# Shaping an antibody against a bacterial imine deaminase

The target is a bacterial reactive intermediate/imine deaminase. The antibody Fv studied here meets it at a site combining helices, short stretches of strand and loops near both termini.

Target sequence: MSHHRETVTAVGAPEAAGPYSHAVQAGGLIFLSGQTPVDPETRKLVEGDIGARTRRCLDNLGIVAAAAGATLEHDAVRCGIYVTDIATFKDVNAAYGCYFGDTPPARSTIGVASLPLGADIEIDAILAVPER

Starting Fv: VH: EVQLVQSGAEVKKPGESLKISCKGSGYDFTGYFLGWVRQMPGKGLEWMGDIYPRLSVSYYSEKFKVQVTISADKSISTAYLQWSSLKASDTAMYYCARRGRGRHSPLAYWGQGTLVTVSS VL: DIVMTQTPLSLSVTPGQPASISCRSSQSLVRSNGRSFLHWYLQKPGQSPQLLIYEASNRLEGVPDRFSGSGSGTDFTLKISRVEAEDVGVYYCMQTRNIQSTFGQGTKVEIK

This is the structural model for those sequences.
């Protein structure tokens, strides 16, 4: 049987600002592009503390997951968290933890030199295609 | 156990507005897609649209996307189907139904239906 | 939109005899993971629809083993090996391959 990939465009998420898709499904996995804390309506980074920006990243990933026919909170198997200041880890963790229940995905959290748009956080995810 | 309980039957006149409800219990209401299905008298089933309540993201059938609004109030675990101006042709049974995990899963759990009658 | 076509639209069956319902889609219902997103429902008289078969061939728990689904791609079949009185109603196929979910027209099954 042939295999193929299917690209996902998520209406309601921040538009892709370059040569990438919101997500790509291949086989049993869905690969989500990284999301900065951009408000899709204003097209600006949300204000507030790092917890609010963490939640915006996760909400943006959730919109993309929904467009792919999945949900972030149930289907994520891996998340990558990229911050410009690792000292914010505790506050990021608090906001992130409220999003996932008893079975959180695998995770990396790393400090990076800079992120697009001057963001202080970006999050990506890999999902499993929902089981029946 | 998963339960979907819909608001009661409605008798309306053309031009009136209407909002019917579907309350979910026995599961995490915000984490599952919930759909609306129309069944006109003596006719088959028609999918109208879905909502993902956590993010208020709605998907509509092309046939219905300008005719109805699908919304939810997650604080009371309730989804809504709404018309701004009813027509006689909106006379039908309306079901809410919850999908399994993800939007590509079937409509697995069904409400009891809400009969809407629109007549002069 | 994916058009779903059921045949026959009506079926009269002697109790204890088999029944077969066909569902054809205008496009393949297979996604990149190889799964077929075709489901079968029964609506008994005066009741809400109930799911019987999901993803072409998987029987929902509690559904009698006289119900079976088969097919792939664009051609799907629901079979009832021995029709019983409680099997009366309208059977629908539904696709969930795309954002635009669609139902077949329905097949009314009656007992002679």
């Amino acid at each position: 049987m042939s295999h193929h990939r299917e690209t996902v465009t998520a209406v309601g998420a921040p538009e892709a600002a370059g040569p990438y898709s919101h997500a790509v499904q291949a086989g049993g996995l869905i690969f989500l592009s990284g999301q900065t804390p951009v408000d899709p309506e204003t097209r600006k980074l949300v204000e507030g503390d790092i917890g609010a920006r963490t939640r915006r990243c996760l909400d943006n990933l959730g919109i993309v997951a929904a467009a792919a026919g999945a949900t972030l909170e149930h289907d994520a198997v891996r998340c990558g968290i990229y911050v410009t200041d690792i000292a914010t880890f505790k506050d990021v963790n608090a906001a992130y933890g409220c999003y996932f229940g008893d079975t959180p995905p695998a995770r990396s959290t790393i400090g990076v030199a800079s992120l697009p748009l001057g963001a202080d956080i970006e999050i990506d995810a890999i999902l499993a295609v929902p089981e029946r | 156990e998963v339960q979907l309980v819909q608001s009661g039957a409605e008798v309306k006149k053309p031009g009136e507005s209407l909002k019917i409800s579907c309350k979910g219990s026995g599961y995490d209401f915000t984490g599952y897609f919930l759909g609306w299905v129309r069944q006109m008298p003596g006719k088959g089933l028609e999918w109208m649209g879905d909502i993902y309540p956590r993010l208020s993201v709605s998907y509509y059938s092309e046939k219905f996307k300008v005719q109805v609004t699908i919304s939810a109030d997650k604080s009371i675990s309730t989804a809504y189907l709404q018309w701004s101006s009813l027509k006689a042709s909106d006379t039908a049974m309306y079901y809410c139904a919850r999908r399994g995990r993800g939007r590509h899963s079937p409509l697995a759990y069904w409400g009891q239906g809400t009969l809407v009658t629109v007549s002069s | 939109d994916i058009v779903m076509t059921q045949t026959p639209l009506s079926l009269s069956v002697t109790p204890g005899q088999p029944a077969s319902i066909s569902c054809r889609s205008s496009q393949s219902l297979v996604r990149s993971n190889g799964r077929s997103f075709l489901h079968w429902y029964l609506q008994k008289p005066g009741q809400s629809p109930q799911l019987l078969i999901y993803e072409a061939s998987n029987r929902l728990e509690g559904v009698p083993d006289r119900f079976s689904g088969s097919g792939s791609g664009t051609d799907f079949t629901l079979k009832i090996s021995r029709v019983e009185a409680e099997d009366v109603g309208v059977y629908y196929c539904m696709q969930t391959r795309n954002i635009q979910s669609t139902f077949g027209q329905g097949t009314k099954v009656e007992i002679k």

HC and LC mark the binder's heavy and light chains, and numbering runs sequentially along each chain. All structures and binding outcomes here are computed predictions, not assay measurements. Each variant is built on the best design so far and compared with it.

## HC R54K and HC Y59F

If we swap in HC R54K and HC Y59F, does the binder hold the target differently? Yes, it is predicted to hold better, and both replacements carry forward.

In CDR-H2, lysine keeps arginine's packing against target E73 and Y99. Phenylalanine still rests on target A66 and A67 but gives up tyrosine's hydrogen bonds to their backbone. HC R101 also loses a bond to target H74, so the contacts do not explain the gain.

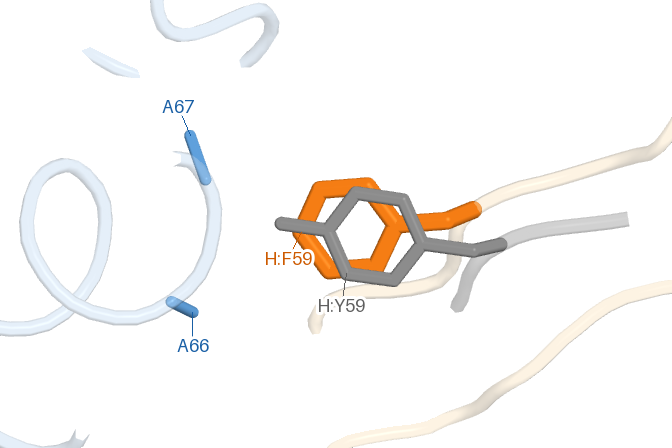
HC Y59F beside target A66 and A67, with the old side chain gray, the new one orange and the target's residues blue. Only one of the repeated predictions is pictured each time, with dashes for its possible hydrogen bonds; the text follows the consensus of the predictions, so the two can differ.

## HC L55K and HC R101E

After HC L55K and HC R101E, does binding go down? Yes, predicted binding falls sharply, and the pair is dropped.

HC L55 lies against target D59, G62 and I63, and HC R101, in CDR-H3, against target H74 and P130. The variant cannot be placed reliably. Lysine may bring charge into a packed spot, or glutamate may repel target D75.

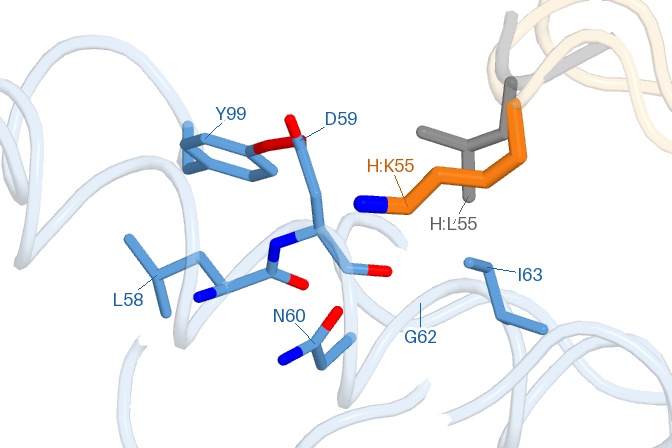
HC L55K, overlaid on the earlier pose, near target D59, G62 and I63.

## HC G31H and LC N33S

What is the likely effect of HC G31H with LC N33S? A large predicted loss in binding, so neither stays.

HC G31, in CDR-H1, grazes target T71, E73 and H74, while LC N33, in CDR-L1, brushes target G27, G28 and V129. No dependable arrangement emerges afterward. Histidine might crowd the space glycine leaves, but either replacement could be responsible.

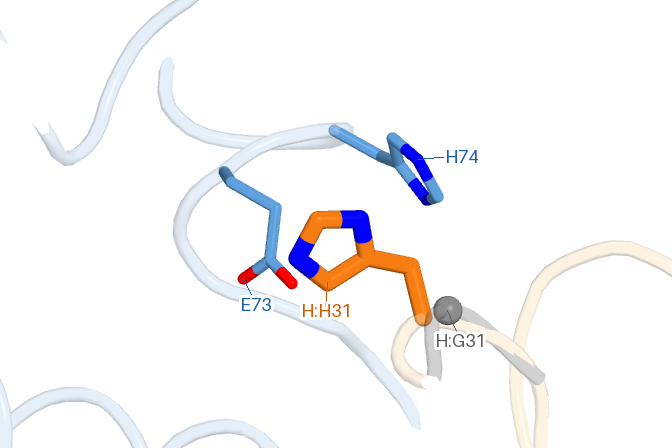
HC G31H with target E73 and H74.

## HC R103S and LC S32H

Do HC R103S and LC S32H weaken or strengthen the grip? They greatly weaken the modelled grip and are set aside.

HC R103, in CDR-H3, hydrogen-bonds to the backbone of target A66, A67 and G69. LC S32 touches target H4 and bonds to Q25. The variant's placement is uncertain; serine may offer too little at the first position, or histidine too much bulk at the second.

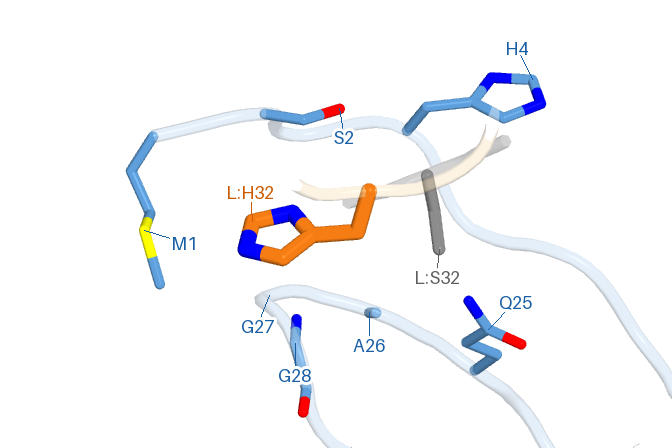
LC S32H near target H4, Q25, A26 and G27.

## HC R103H and LC R35N

With HC R103H and LC R35N, does the hold change? Yes, it is predicted to be far weaker, and both arginines remain.

Besides altering HC 103, this shortens the CDR-L1 side chain that bonds to the backbone of target P130. The new contacts are unresolved, but shorter residues may fail to reach their partners.

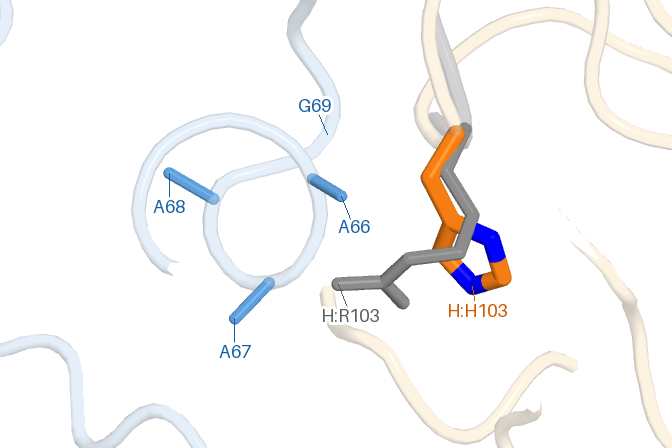
HC R103H alongside target A66 through G69.

## LC F37Y

Does binding drop after LC F37Y? No, predicted binding rises substantially, making this the best design so far.

Phenylalanine at this CDR-L1 position has no consistent target contact. Tyrosine just reaches target V129, and LC S32 gains a hydrogen bond to the backbone of target G27. The added hydroxyl may help mainly by settling the loop.

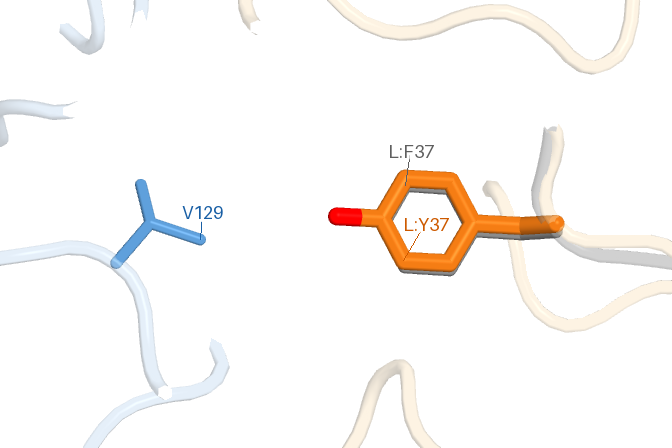
LC F37Y next to target V129.

## HC H104R and LC N33S

What should we expect from HC H104R with LC N33S? Much weaker computed binding, so the pair is discarded.

Histidine and arginine at HC 104, in CDR-H3, both bond to the backbone of target A68. Serine only skims target Q25 and G27, whereas asparagine packs against G27, and LC S32 loses its packing with target A26. That suggests a loosened CDR-L1, though neither replacement is tested alone.

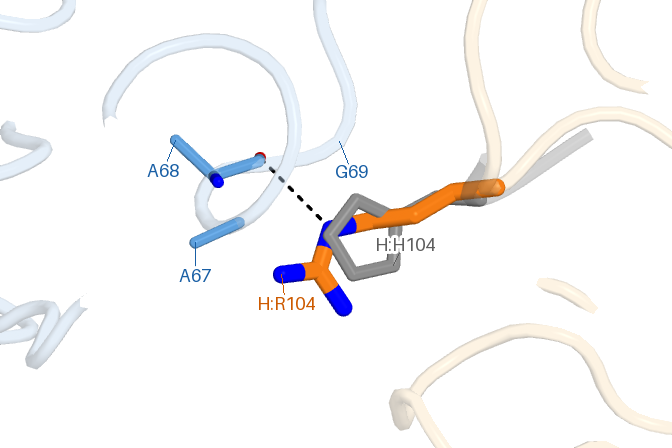
HC H104R with target A67, A68 and G69.

## HC F59Y and LC N33D

Is the grip tighter or looser with HC F59Y and LC N33D? Far looser in the prediction, and neither is kept.

Tyrosine restores its bonds to target A66 and A67, and CDR-H3 gains contacts with target H74 and G69. However, aspartate only brushes target G28 and V129, while LC S32 loses its contacts with target A26 and G27. Disturbing CDR-L1 plausibly outweighs the added bonds.

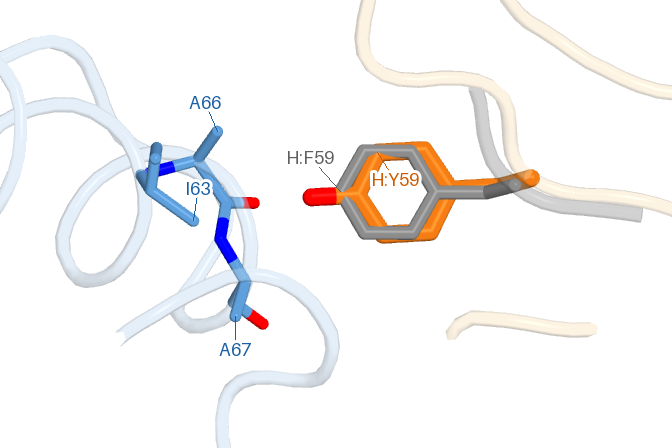
HC F59Y beside target I63, A66 and A67.

## HC K54Y

If we introduce HC K54Y, does the binder hold differently? Yes, its predicted hold is much poorer, so lysine stays.

Tyrosine keeps the packing against target Y99 but loses E73. Removing a positive charge beside that glutamate probably contributes.

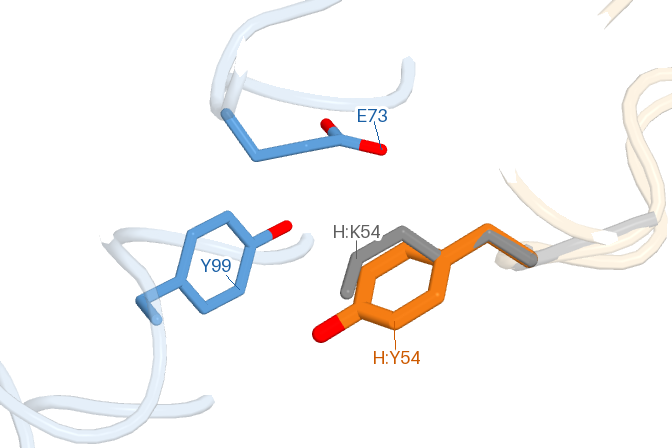
HC K54Y with target E73 and Y99.

## HC K54F

Does HC K54F lower binding? Yes, computed binding declines, though less severely than with tyrosine, and lysine again stays.

Phenylalanine touches both target E73 and Y99, as lysine does, while framework residue LC Y54 loses its packing against target R132. Both aromatic variants suggest that a flexible, positive side chain suits this spot better than a ring.

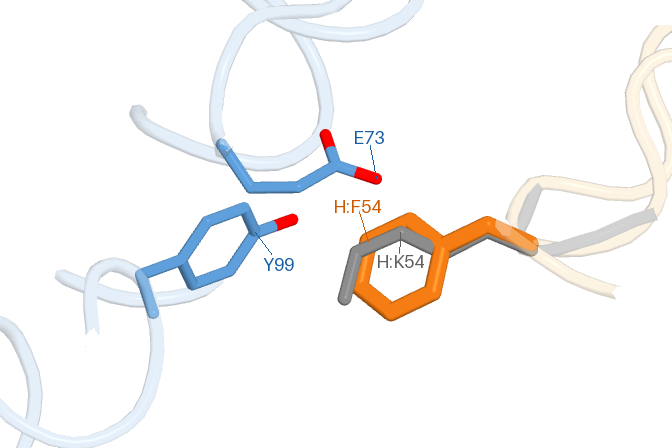
HC K54F with target E73 and Y99.

## HC F59I

What is HC F59I likely to do? It causes a large predicted loss in binding and is not retained.

Phenylalanine covers target A66 and A67, whereas isoleucine leaves the complex without a trustworthy pose. A flat ring may span these small alanines better than a short, branched chain.

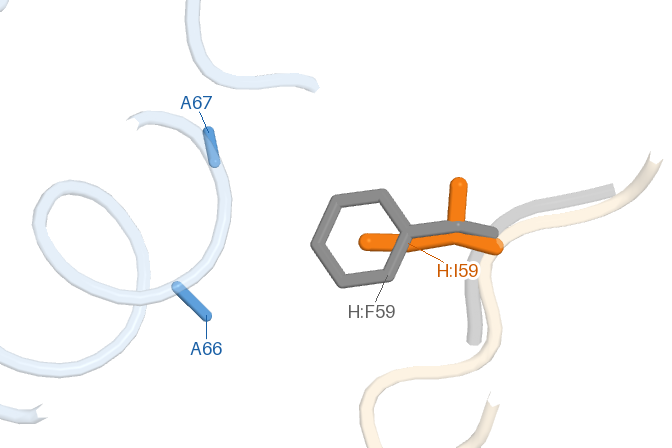
HC F59I beside target A66 and A67.

## HC R101Y and LC S32N

Do HC R101Y and LC S32N strengthen or weaken the grip? They weaken the modelled grip severely, and both are dropped.

HC R101 packs against target H74 and forms a salt bridge with D75, which tyrosine cannot make. LC S32 fits among target H4, E6, Q25, A26 and G27, where asparagine may be too large. With no reliable structure for the variant, either explanation is possible.

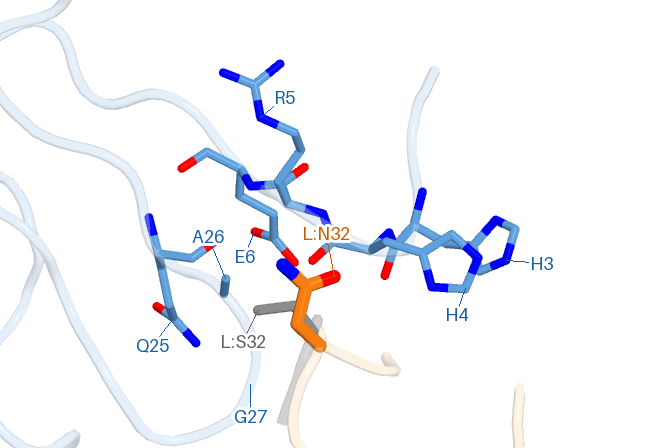
LC S32N, overlaid on the earlier pose, near target H4, E6, Q25 and G27.

## LC R35N

Does LC R35N alone change the hold? Yes, the predicted hold is far weaker, so arginine remains.

Asparagine loses the bond to target P130 and finds no lasting substitute. LC S32 also loses bonds to target E6 and G27, and LC N33 its packing against G27. Arginine therefore seems to anchor the whole loop.

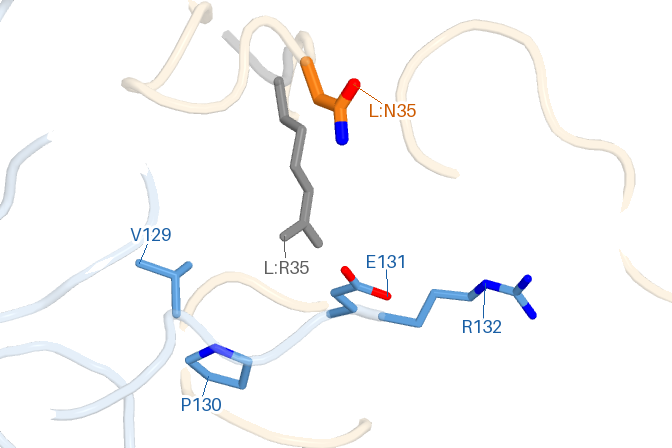
LC R35N near target V129 through R132.

## HC Y52S

After HC Y52S, does binding fall? Yes, steeply in the prediction, and tyrosine is kept.

This CDR-H2 tyrosine leans on target T71 and hydrogen-bonds to E73. The serine variant has no well-defined placement. Serine retains a hydroxyl but probably lacks the necessary reach and surface.

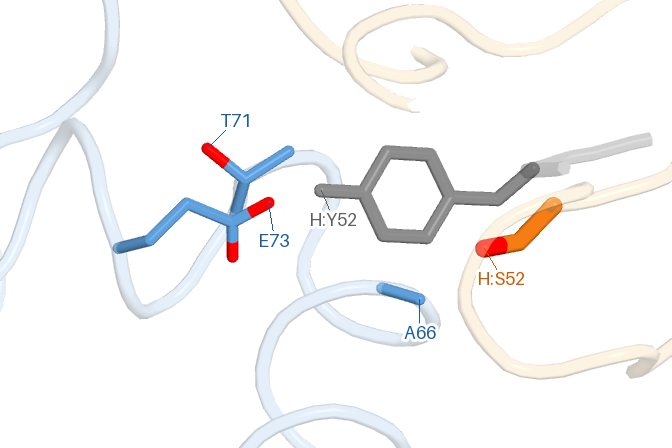
HC Y52S with target A66, T71 and E73.

## HC R103L and HC L107F

What is the likely effect of HC R103L with HC L107F? A predicted gain in binding, and both carry forward.

Leucine gives up arginine's bonds to target A66 and A67 but preserves the packing and backbone-to-backbone bond with G69. HC 107, also in CDR-H3, has no stable target contact before or after, while HC F33 gains packing against target A70. The pair may reshape the loop favorably, but neither earns separate credit.

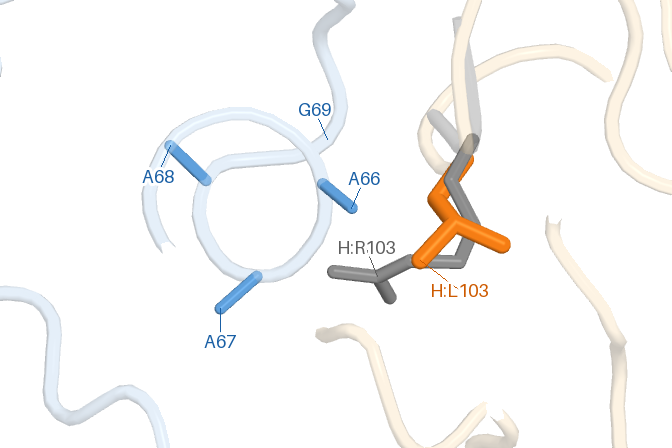
HC R103L alongside target A66 through G69.

## The resulting design

The best design overall combines HC R54K, Y59F, R103L and L107F with LC F37Y. It is predicted to bind far better than the start, with a confidently modelled interface.

Final Fv: VH: EVQLVQSGAEVKKPGESLKISCKGSGYDFTGYFLGWVRQMPGKGLEWMGDIYPKLSVSFYSEKFKVQVTISADKSISTAYLQWSSLKASDTAMYYCARRGRGLHSPFAYWGQGTLVTVSS VL: DIVMTQTPLSLSVTPGQPASISCRSSQSLVRSNGRSYLHWYLQKPGQSPQLLIYEASNRLEGVPDRFSGSGSGTDFTLKISRVEAEDVGVYYCMQTRNIQSTFGQGTKVEIK

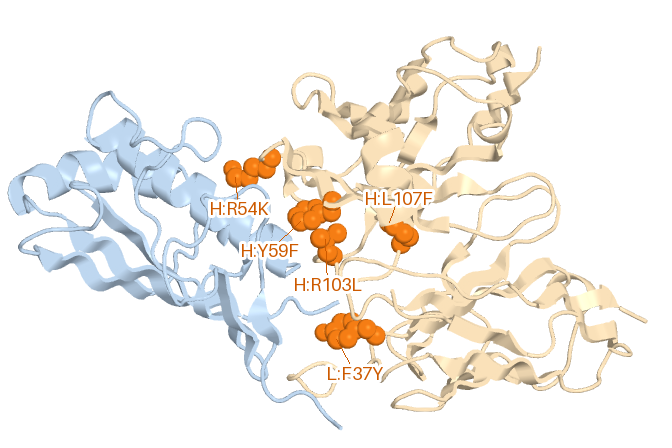
The final complex, with the target pale blue, the binder pale orange and side chains that differ from the start as orange spheres.

## What this target wants

At the target's helices, the predictions favor aromatic rings at HC 52 and 59, lysine at HC 54 beside target E73, and probably leucine at HC 55 and arginine at HC 101. HC 103 grips target G69 through its backbone and accepts leucine, at least alongside HC F107.

Around target Q25 to G27 and P130, they favor a well-supported CDR-L1, with tyrosine at LC 37 and a long arginine at LC 35. Small LC S32 and neutral LC N33 also appear preferred, though that evidence comes from paired replacements. LC R31 and R97 engage target E6 but are untested.

The predictions argue against rings at HC 54, smaller residues at HC 52, HC 59 or LC 35, and extra hydrogen bonds that come with a looser CDR-L1.